The target is a DUF2513 domain-containing protein from Eubacteriales, and the sequence used here may be only one domain of it.

Target sequence: MERDAKQTVLLAIYTEYQKDIPDMENAIKAANLGLEKNVFKVALDKLENEGLINGVEFRRGGNTAIPLTALTTYIKITPIGIRYVEDKLNIDGASTGEQKVKGLLSRFTEWGWEQLKDVAARTLAEMAKN

The starting binder was an 81-residue minibinder with two helices: QDEKILNRAIKELEKEYRIFKNFMKLIKKTVKEMKKNNKNGGLADLLEELLDQFEKDMKKAYKRLMKSLKKLLKKAKKKKR

Co-folded model of the target and the binder:
Amino acid sequence: MERDAKQTVLLAIYTEYQKDIPDMENAIKAANLGLEKNVFKVALDKLENEGLINGVEFRRGGNTAIPLTALTTYIKITPIGIRYVEDKLNIDGASTGEQKVKGLLSRFTEWGWEQLKDVAARTLAEMAKN
Amino acid sequence: QDEKILNRAIKELEKEYRIFKNFMKLIKKTVKEMKKNNKNGGLADLLEELLDQFEKDMKKAYKRLMKSLKKLLKKAKKKKR
Repeated sequence: MERDAKQTVLLAIYTEYQKDIPDMENAIKAANLGLEKNVFKVALDKLENEGLINGVEFRRGGNTAIPLTALTTYIKITPIGIRYVEDKLNIDGASTGEQKVKGLLSRFTEWGWEQLKDVAARTLAEMAKN
Repeated sequence: QDEKILNRAIKELEKEYRIFKNFMKLIKKTVKEMKKNNKNGGLADLLEELLDQFEKDMKKAYKRLMKSLKKLLKKAKKKKR
């Protein structure tokens, strides 16, 4: 039940999208999301391949599946990506940006508590196997 | 075995908390910008209060769990084996 890096990046893009003037380059960075750089780049690659975002500019090397760079300046969340987030988090798409952020906060807080409990439960279960 | 399991749990908890903190900063920044662009700031003010309270509560829960895991790790290191 580890949080999916792909989902974390998508939620961050969705949150920034709620601003009147999003600034994806400055908001959507590995460091800002607490993610390792290669994990972050792969997450962006997966999100774009799945049609949830577009506009990432990748540069690729010949000997690795991991992109060399991933430029986030022109990232946009797609209608499919918006629908995915709003369906998963039960956010009313007709609501205002502030109401959408309220819904996101409510779900993220519930998710945060579940992650703490999950770490504790999984740890105890693994120790009991020994 | 317990030492390896506990080290993994501690690292995982640190990672989850770091992601949580950074995402909360993003939400706070977004709410502040929405407040600047919207004269009706009642909901935005409430969101700022809720964010502050939630961060405080989550930090407390994180610290308690981390302290417990580190205490168990210390006990596991004292076992010969």

The site was mostly helical. It included the target's N-terminal region, around L11, A12 and T15, and its C-terminal stretch from G97 onward, where hydrophobic residues such as L105, F108, W113 and L116 lay among charged ones such as K102 and R122. All structures and binding effects here were computed rather than measured, so they may be mistaken.

## Trial 1: M24L

M24L was predicted to be tolerated, with no clear gain, and was not kept. In the binder's first helix, M24 had rested against target L105 and F108, whereas the shorter leucine only grazed L105. Binder L65 also lost contact with target L116. The methionine's reach therefore seemed dispensable.

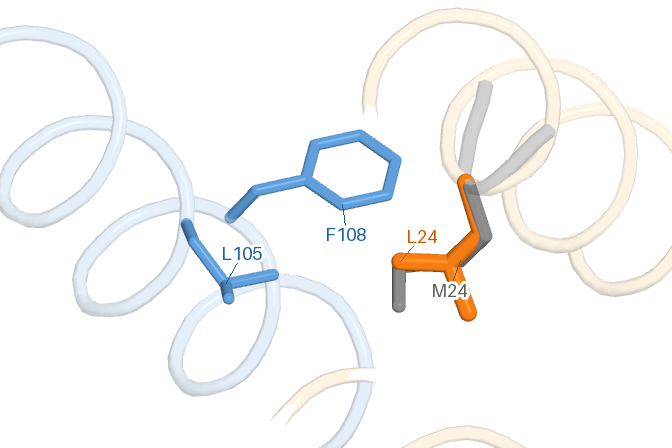
M24L beside target L105 and F108, with the old side chain in gray, the new one in orange and target residues in blue. Throughout, dashed lines are the polar contacts of just the one model drawn; the text follows the consensus of the predictions, so the two can differ.

## Trial 2: L26F + F54S + S68M

L26F + F54S + S68M increased predicted affinity, and this became the best design so far. In the first helix, F26 kept the leucine's contacts with target A12 and T15 and extended to A27, I28 and L33, a largely nonpolar patch suited to an aromatic ring. In the second helix, S54 stayed against target T109 and added a hydrogen bond that phenylalanine could not make. M68 brushed target A120, where serine had made no lasting contact. The gain could not be assigned to one mutation.

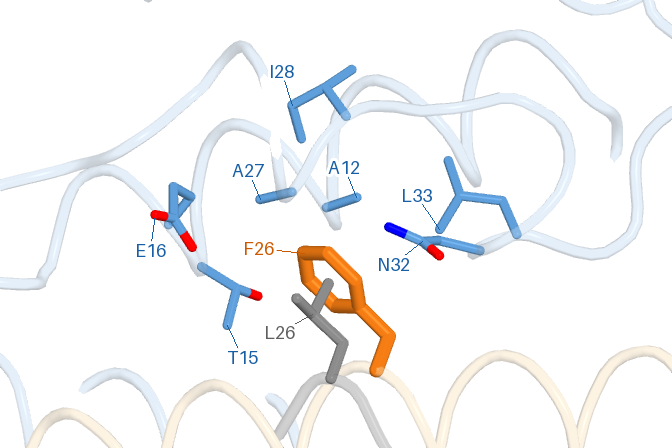
L26F among target A12, T15, A27, I28 and L33.

## Trial 3: F26L + M34W

With F26L + M34W, predicted affinity was essentially unchanged, and neither mutation was kept. Returning to leucine gave up target A27, I28 and L33. W34 lay against target Q18, E98 and V101 as methionine had, exchanging K19 for G97, and binder K39 gained a salt bridge to target D20. Gains may have offset losses, or the ring at position 26 may have mattered less than its contacts suggested.

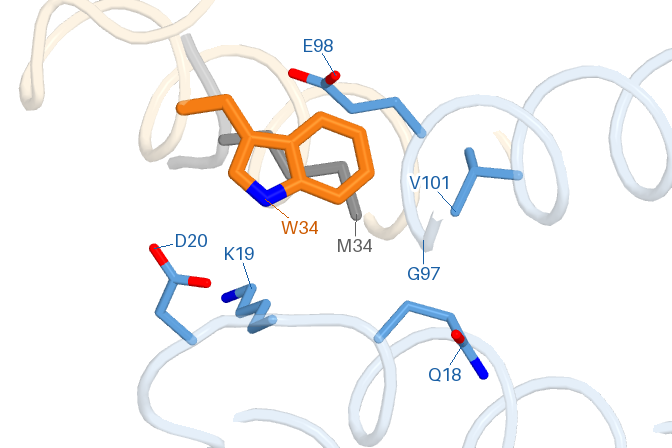
M34W near target Q18, K19, G97, E98 and V101.

## Trial 4: M68R

M68R was neutral in silico, so methionine stayed. Its faint contact with target A120 disappeared and arginine found no steady partner, while binder L65 picked up A120. Position 68 probably contributed little, which made S68M an unlikely source of the gain in trial 2.

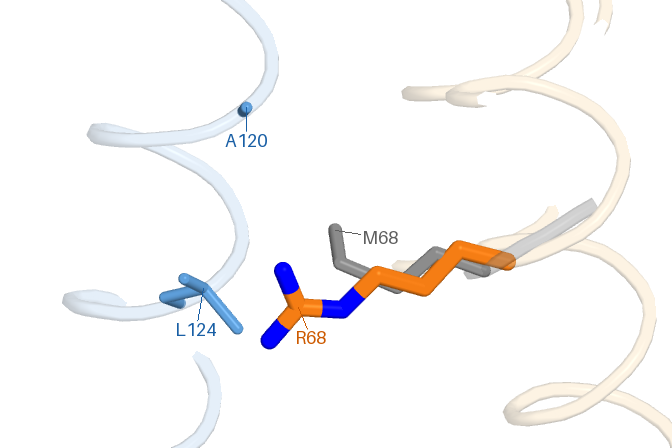
M68R near target A120 and L124.

## Trial 5: L50E

L50E gave a better predicted binder and was carried forward. In the second helix, leucine had simply leaned against target K102. Glutamate formed a salt bridge with that lysine and also touched target L105. As the only mutation, it earned the credit, most likely because it gave the lysine's positive charge a partner while preserving nonpolar contact.

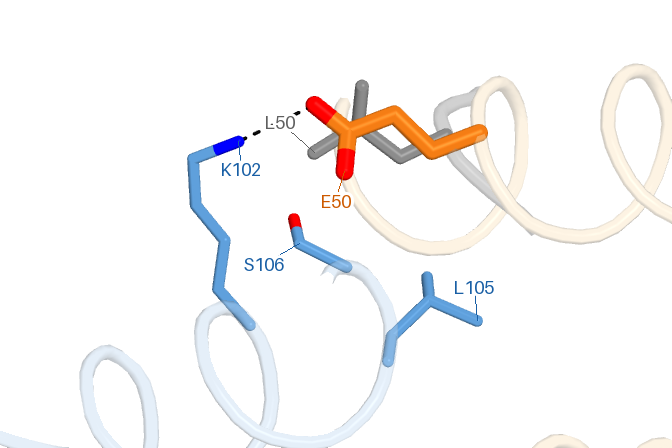
L50E with target K102, L105 and S106.

## Trial 6: T30V + A61L

T30V + A61L outperformed the best design so far in silico and replaced it. Valine, similar to threonine in shape but without the hydroxyl, kept the same contacts with target T15 and K19. In the second helix, A61 had reached only target W113, while leucine also met L116 and K117. Fuller coverage of this hydrophobic surface was a plausible explanation, although the two mutations were not tested separately.

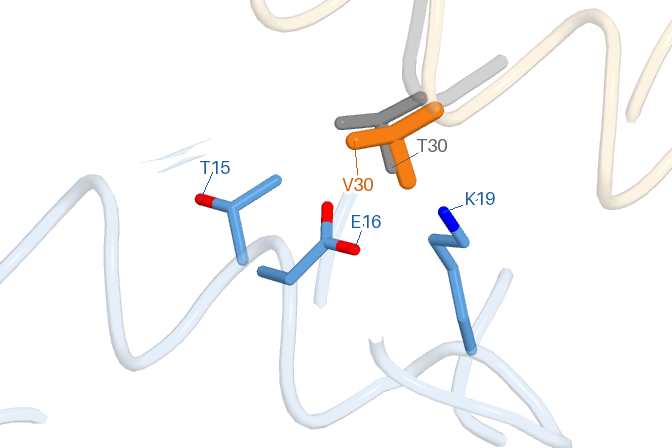
T30V beside target T15, E16 and K19.

## Trial 7: N22S

N22S made no clear difference to predicted affinity and was set aside. N22, in the first helix, had touched target L33 and G34. The smaller serine retained only L33, and binder I19 gained contact with target L35. This part of the interface apparently accepted either polar side chain.

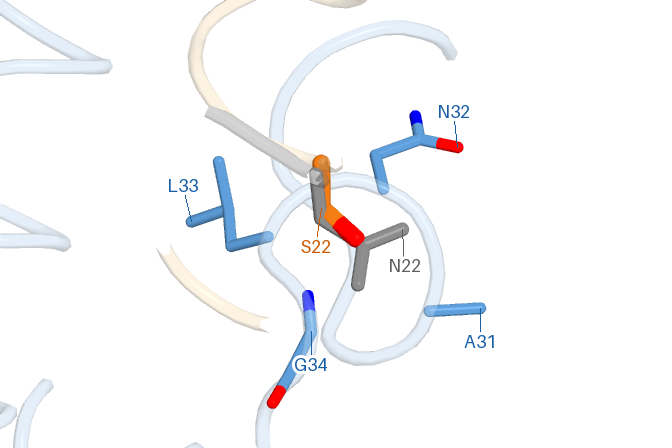
N22S next to target A31, N32, L33 and G34.

## Trial 8: L6M + F20I + L47N

L6M + F20I + L47N was predicted to be severely damaging and was rejected. M6 kept target M127 and added T123, and I20 kept target F108 and added G112 and L116. N47, however, lost the leucine's hold on target V101 and K102, and nearby binder L43 came away from target E98 and Q99. Placing a polar amide in this nonpolar contact was a likely cause. The loss of the ring at position 20 may also have counted, despite the new contacts there.

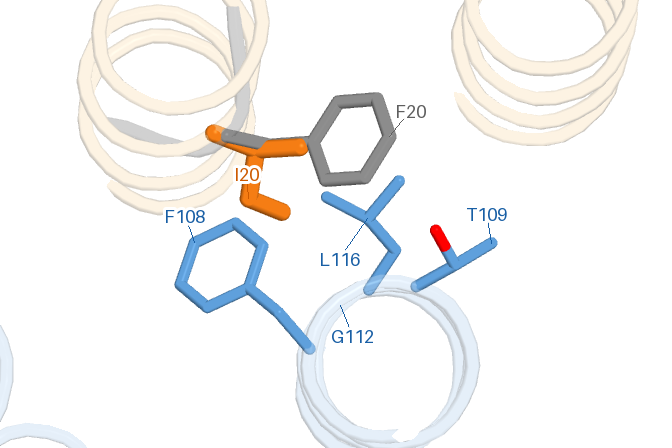
F20I against target F108, T109, G112 and L116.

## Trial 9: L43A + L47E + L69Y

L43A + L47E + L69Y produced a poorer predicted binder and was dropped. Truncating L43 removed its contacts with target E98 and Q99. E47 gave up target V101 and formed a salt bridge with K102, but binder E50 lost its own bridge to that lysine. Farther along the helix, Y69 lay against target A120 and T123 and hydrogen-bonded to the A120 backbone. The new polar contacts apparently did not make up for the two lost leucines, perhaps because the salt bridge had merely changed hands.

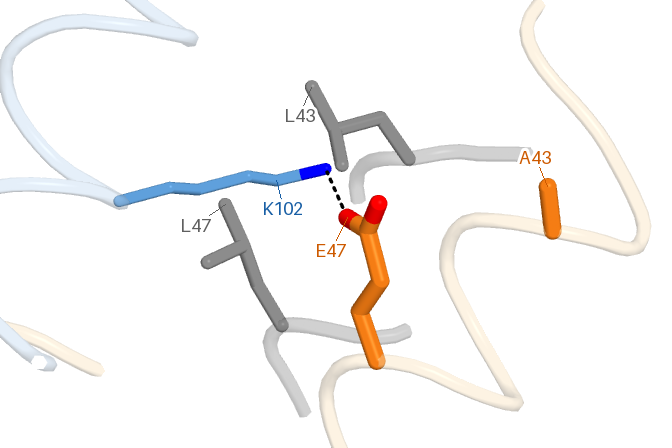
L47E and L43A near target K102, with the old binder superimposed on the new pose.

## Trial 10: L6K + A9M + M58T

Predicted affinity decreased with L6K + A9M + M58T, and the set was discarded. K6 still touched target M127, but binder D2 and I5 no longer did. M9 added target V119 to the alanine's contact with T123. M58 had stretched across target T109, G112, W113 and L116, whereas threonine reached only W113, to which it hydrogen-bonded. Either this lost hydrophobic coverage or the loosening near the binder's N-terminus could have been responsible.

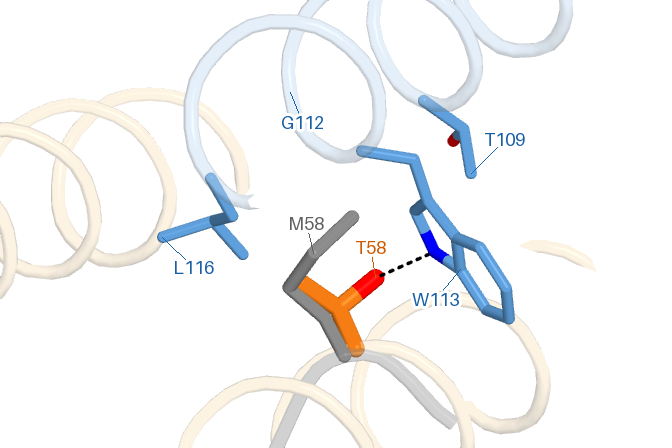
M58T facing target T109, G112, W113 and L116.

## Trial 11: E16D + L65T

E16D + L65T was predicted to be tolerated but offered no advantage, and was not adopted. The shorter aspartate lost the salt bridge to target R3 and touched Q115 instead. T65 lost target L116 and only skimmed A120, and the bridge between binder E33 and target K19 also vanished. The contacts did not explain the unchanged outcome, unless these interactions were all minor.

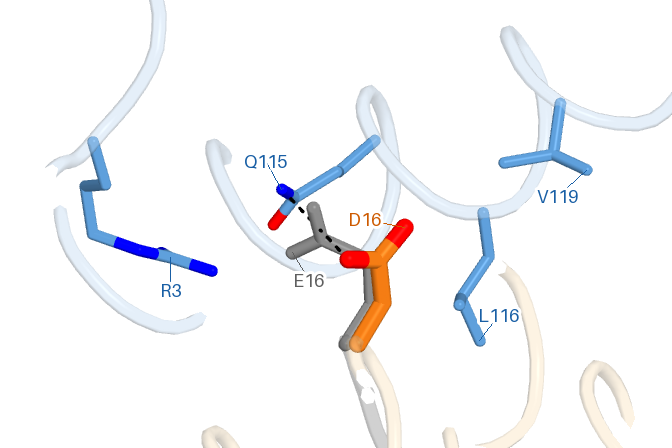
E16D with target R3, Q115, L116 and V119.

## Trial 12: F23Y + M34V + E50S

F23Y + M34V + E50S underperformed badly in silico and was rejected. The binder could no longer be placed reliably, so the new contacts were unknown. F23 had sat among target L11, A12, L104 and F108, where an added hydroxyl might have lacked room or a partner. Valine shortened the side chain that had reached target Q18, E98 and V101, and serine removed the charge paired with target K102. Any of these could have contributed.

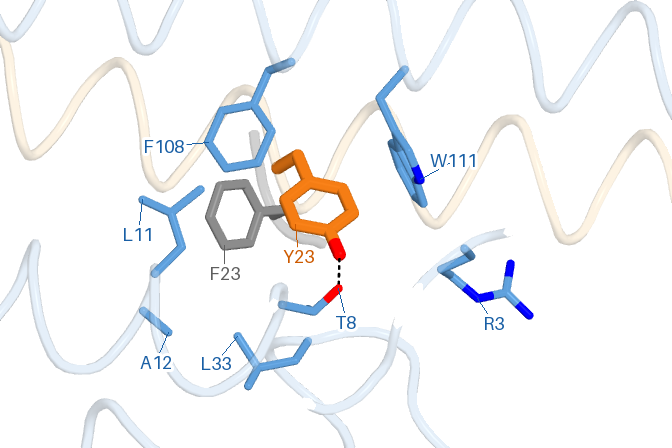
F23Y among target T8, L11, A12, L33 and F108.

## Trial 13: E14K + M24L + L47I

E14K + M24L + L47I was predicted to be advantageous and became the best design so far. Position 14 had no steady target contact before or after its charge reversal. L24 only grazed target L105 and F108, and M24L alone had been neutral in trial 1. I47 stayed hydrophobic, kept target K102 and traded V101 for E98. Meanwhile, binder F20, I27 and L43 gained target T109, L105 and K102, respectively. A subtly better fit was possible, but the contacts did not single out a cause.

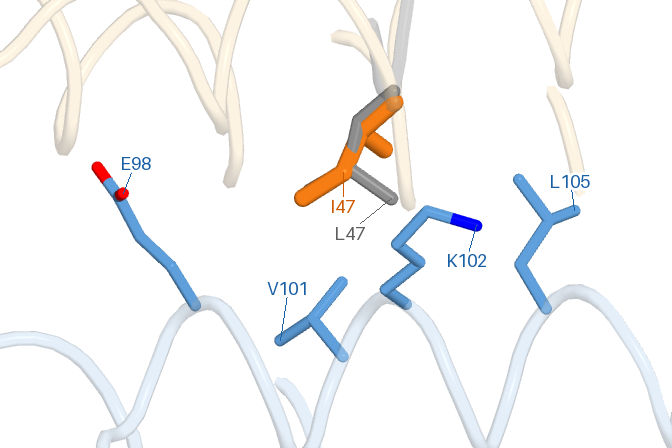
L47I beside target E98, V101, K102 and L105.

## Trial 14: F23Q

F23Q sharply decreased predicted affinity and was not kept. The phenylalanine had nestled among target T8, L11, A12, L104 and F108, linking the N-terminal and C-terminal parts of the site. With glutamine, the model gave no dependable binding position. This single mutation pointed to F23 as an anchor, probably because the pocket needed a large, fully nonpolar side chain. That reading also fitted the loss with tyrosine in trial 12.

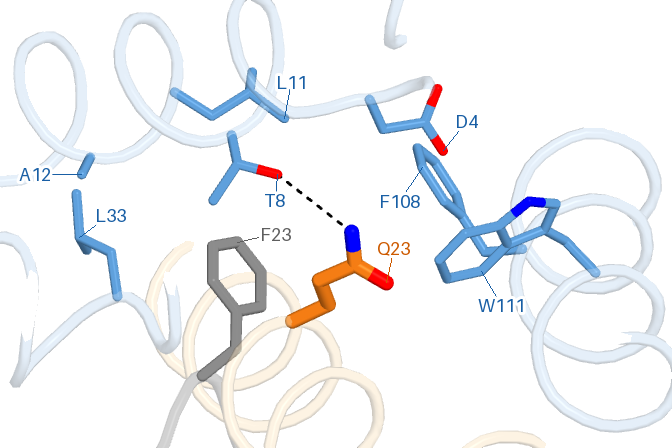
F23Q among target T8, L11, A12, L33 and F108.

## Trial 15: F20M + L65N

The F20M + L65N variant was a poorer predicted binder and was discarded. M20 kept target F108 but exchanged T109 for G112. N65 still touched target A120, and replaced the leucine's nonpolar contact with L116 by a hydrogen bond to its backbone. Binder S54 lost its hydrogen bond to target T109, and binder M58 lost target W113. Since threonine had been accepted at position 65, suspicion fell on the missing ring at position 20, though asparagine could not be ruled out.

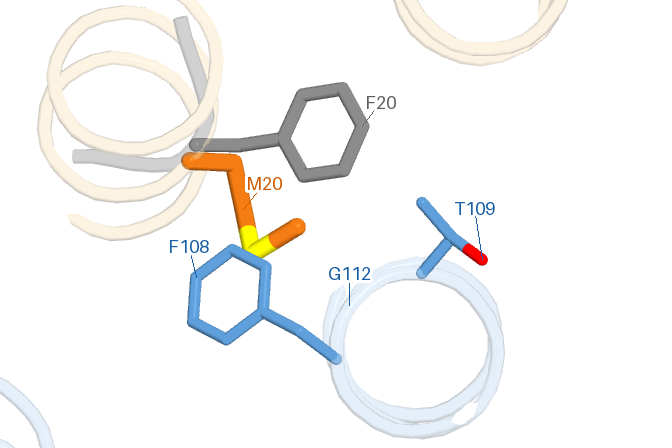
F20M against target F108, T109 and G112.

## Trial 16: R18K

R18K left predicted affinity about level, and arginine was retained. R18, in the first helix, had hydrogen-bonded to the backbone of target G34, which lysine only brushed. The bond to this loop seemed to add little.

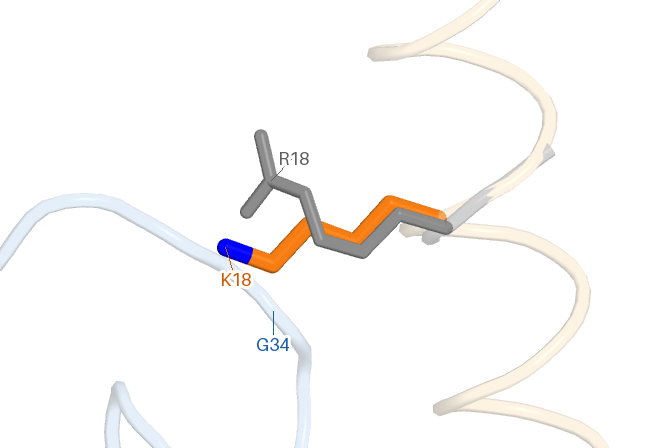
R18K near target G34.

## The resulting design

The best design overall came from trial 13: QDEKILNRAIKELKKEYRIFKNFLKFIKKVVKEMKKNNKNGGLADLIEEELDQSEKDMKKLYKRLMKMLKKLLKKAKKKKR

It carried E14K + M24L + L26F + T30V + L47I + L50E + F54S + A61L + S68M. It was a far better predicted binder than the start, and its interface was modelled with confidence.

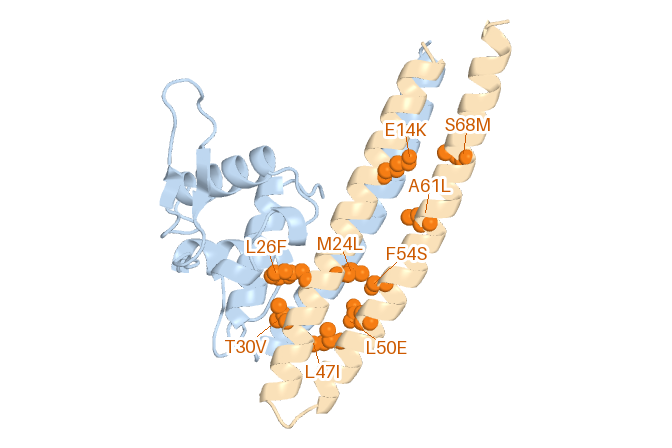
The final complex, with the target in pale blue, the binder in pale orange and side chains that differ from the start as orange spheres.

## What the target favored

The predictions most clearly favored phenylalanine at binder position 23, in the pocket around target L11, A12, L104 and F108, and glutamate at position 50, paired with target K102.

Evidence from combined mutations also favored hydrophobic side chains along both binder helices. These were F20 against target F108, L43 and leucine or isoleucine at 47 near target E98 and K102, and M58 and L61 over target W113 and L116. Binder F26, V30 and S54 arrived in improved designs, but their individual value was unresolved. Positions 18, 22, 24 and 68 each accepted a substitution with little predicted effect.

The predictions argued most strongly against a polar side chain at binder position 23. Less certainly, they disfavored polar residues at 47, shortening 43 or 58, and removing the ring at 20. New hydrogen bonds and salt bridges did not rescue the variants that gave up those hydrophobic contacts.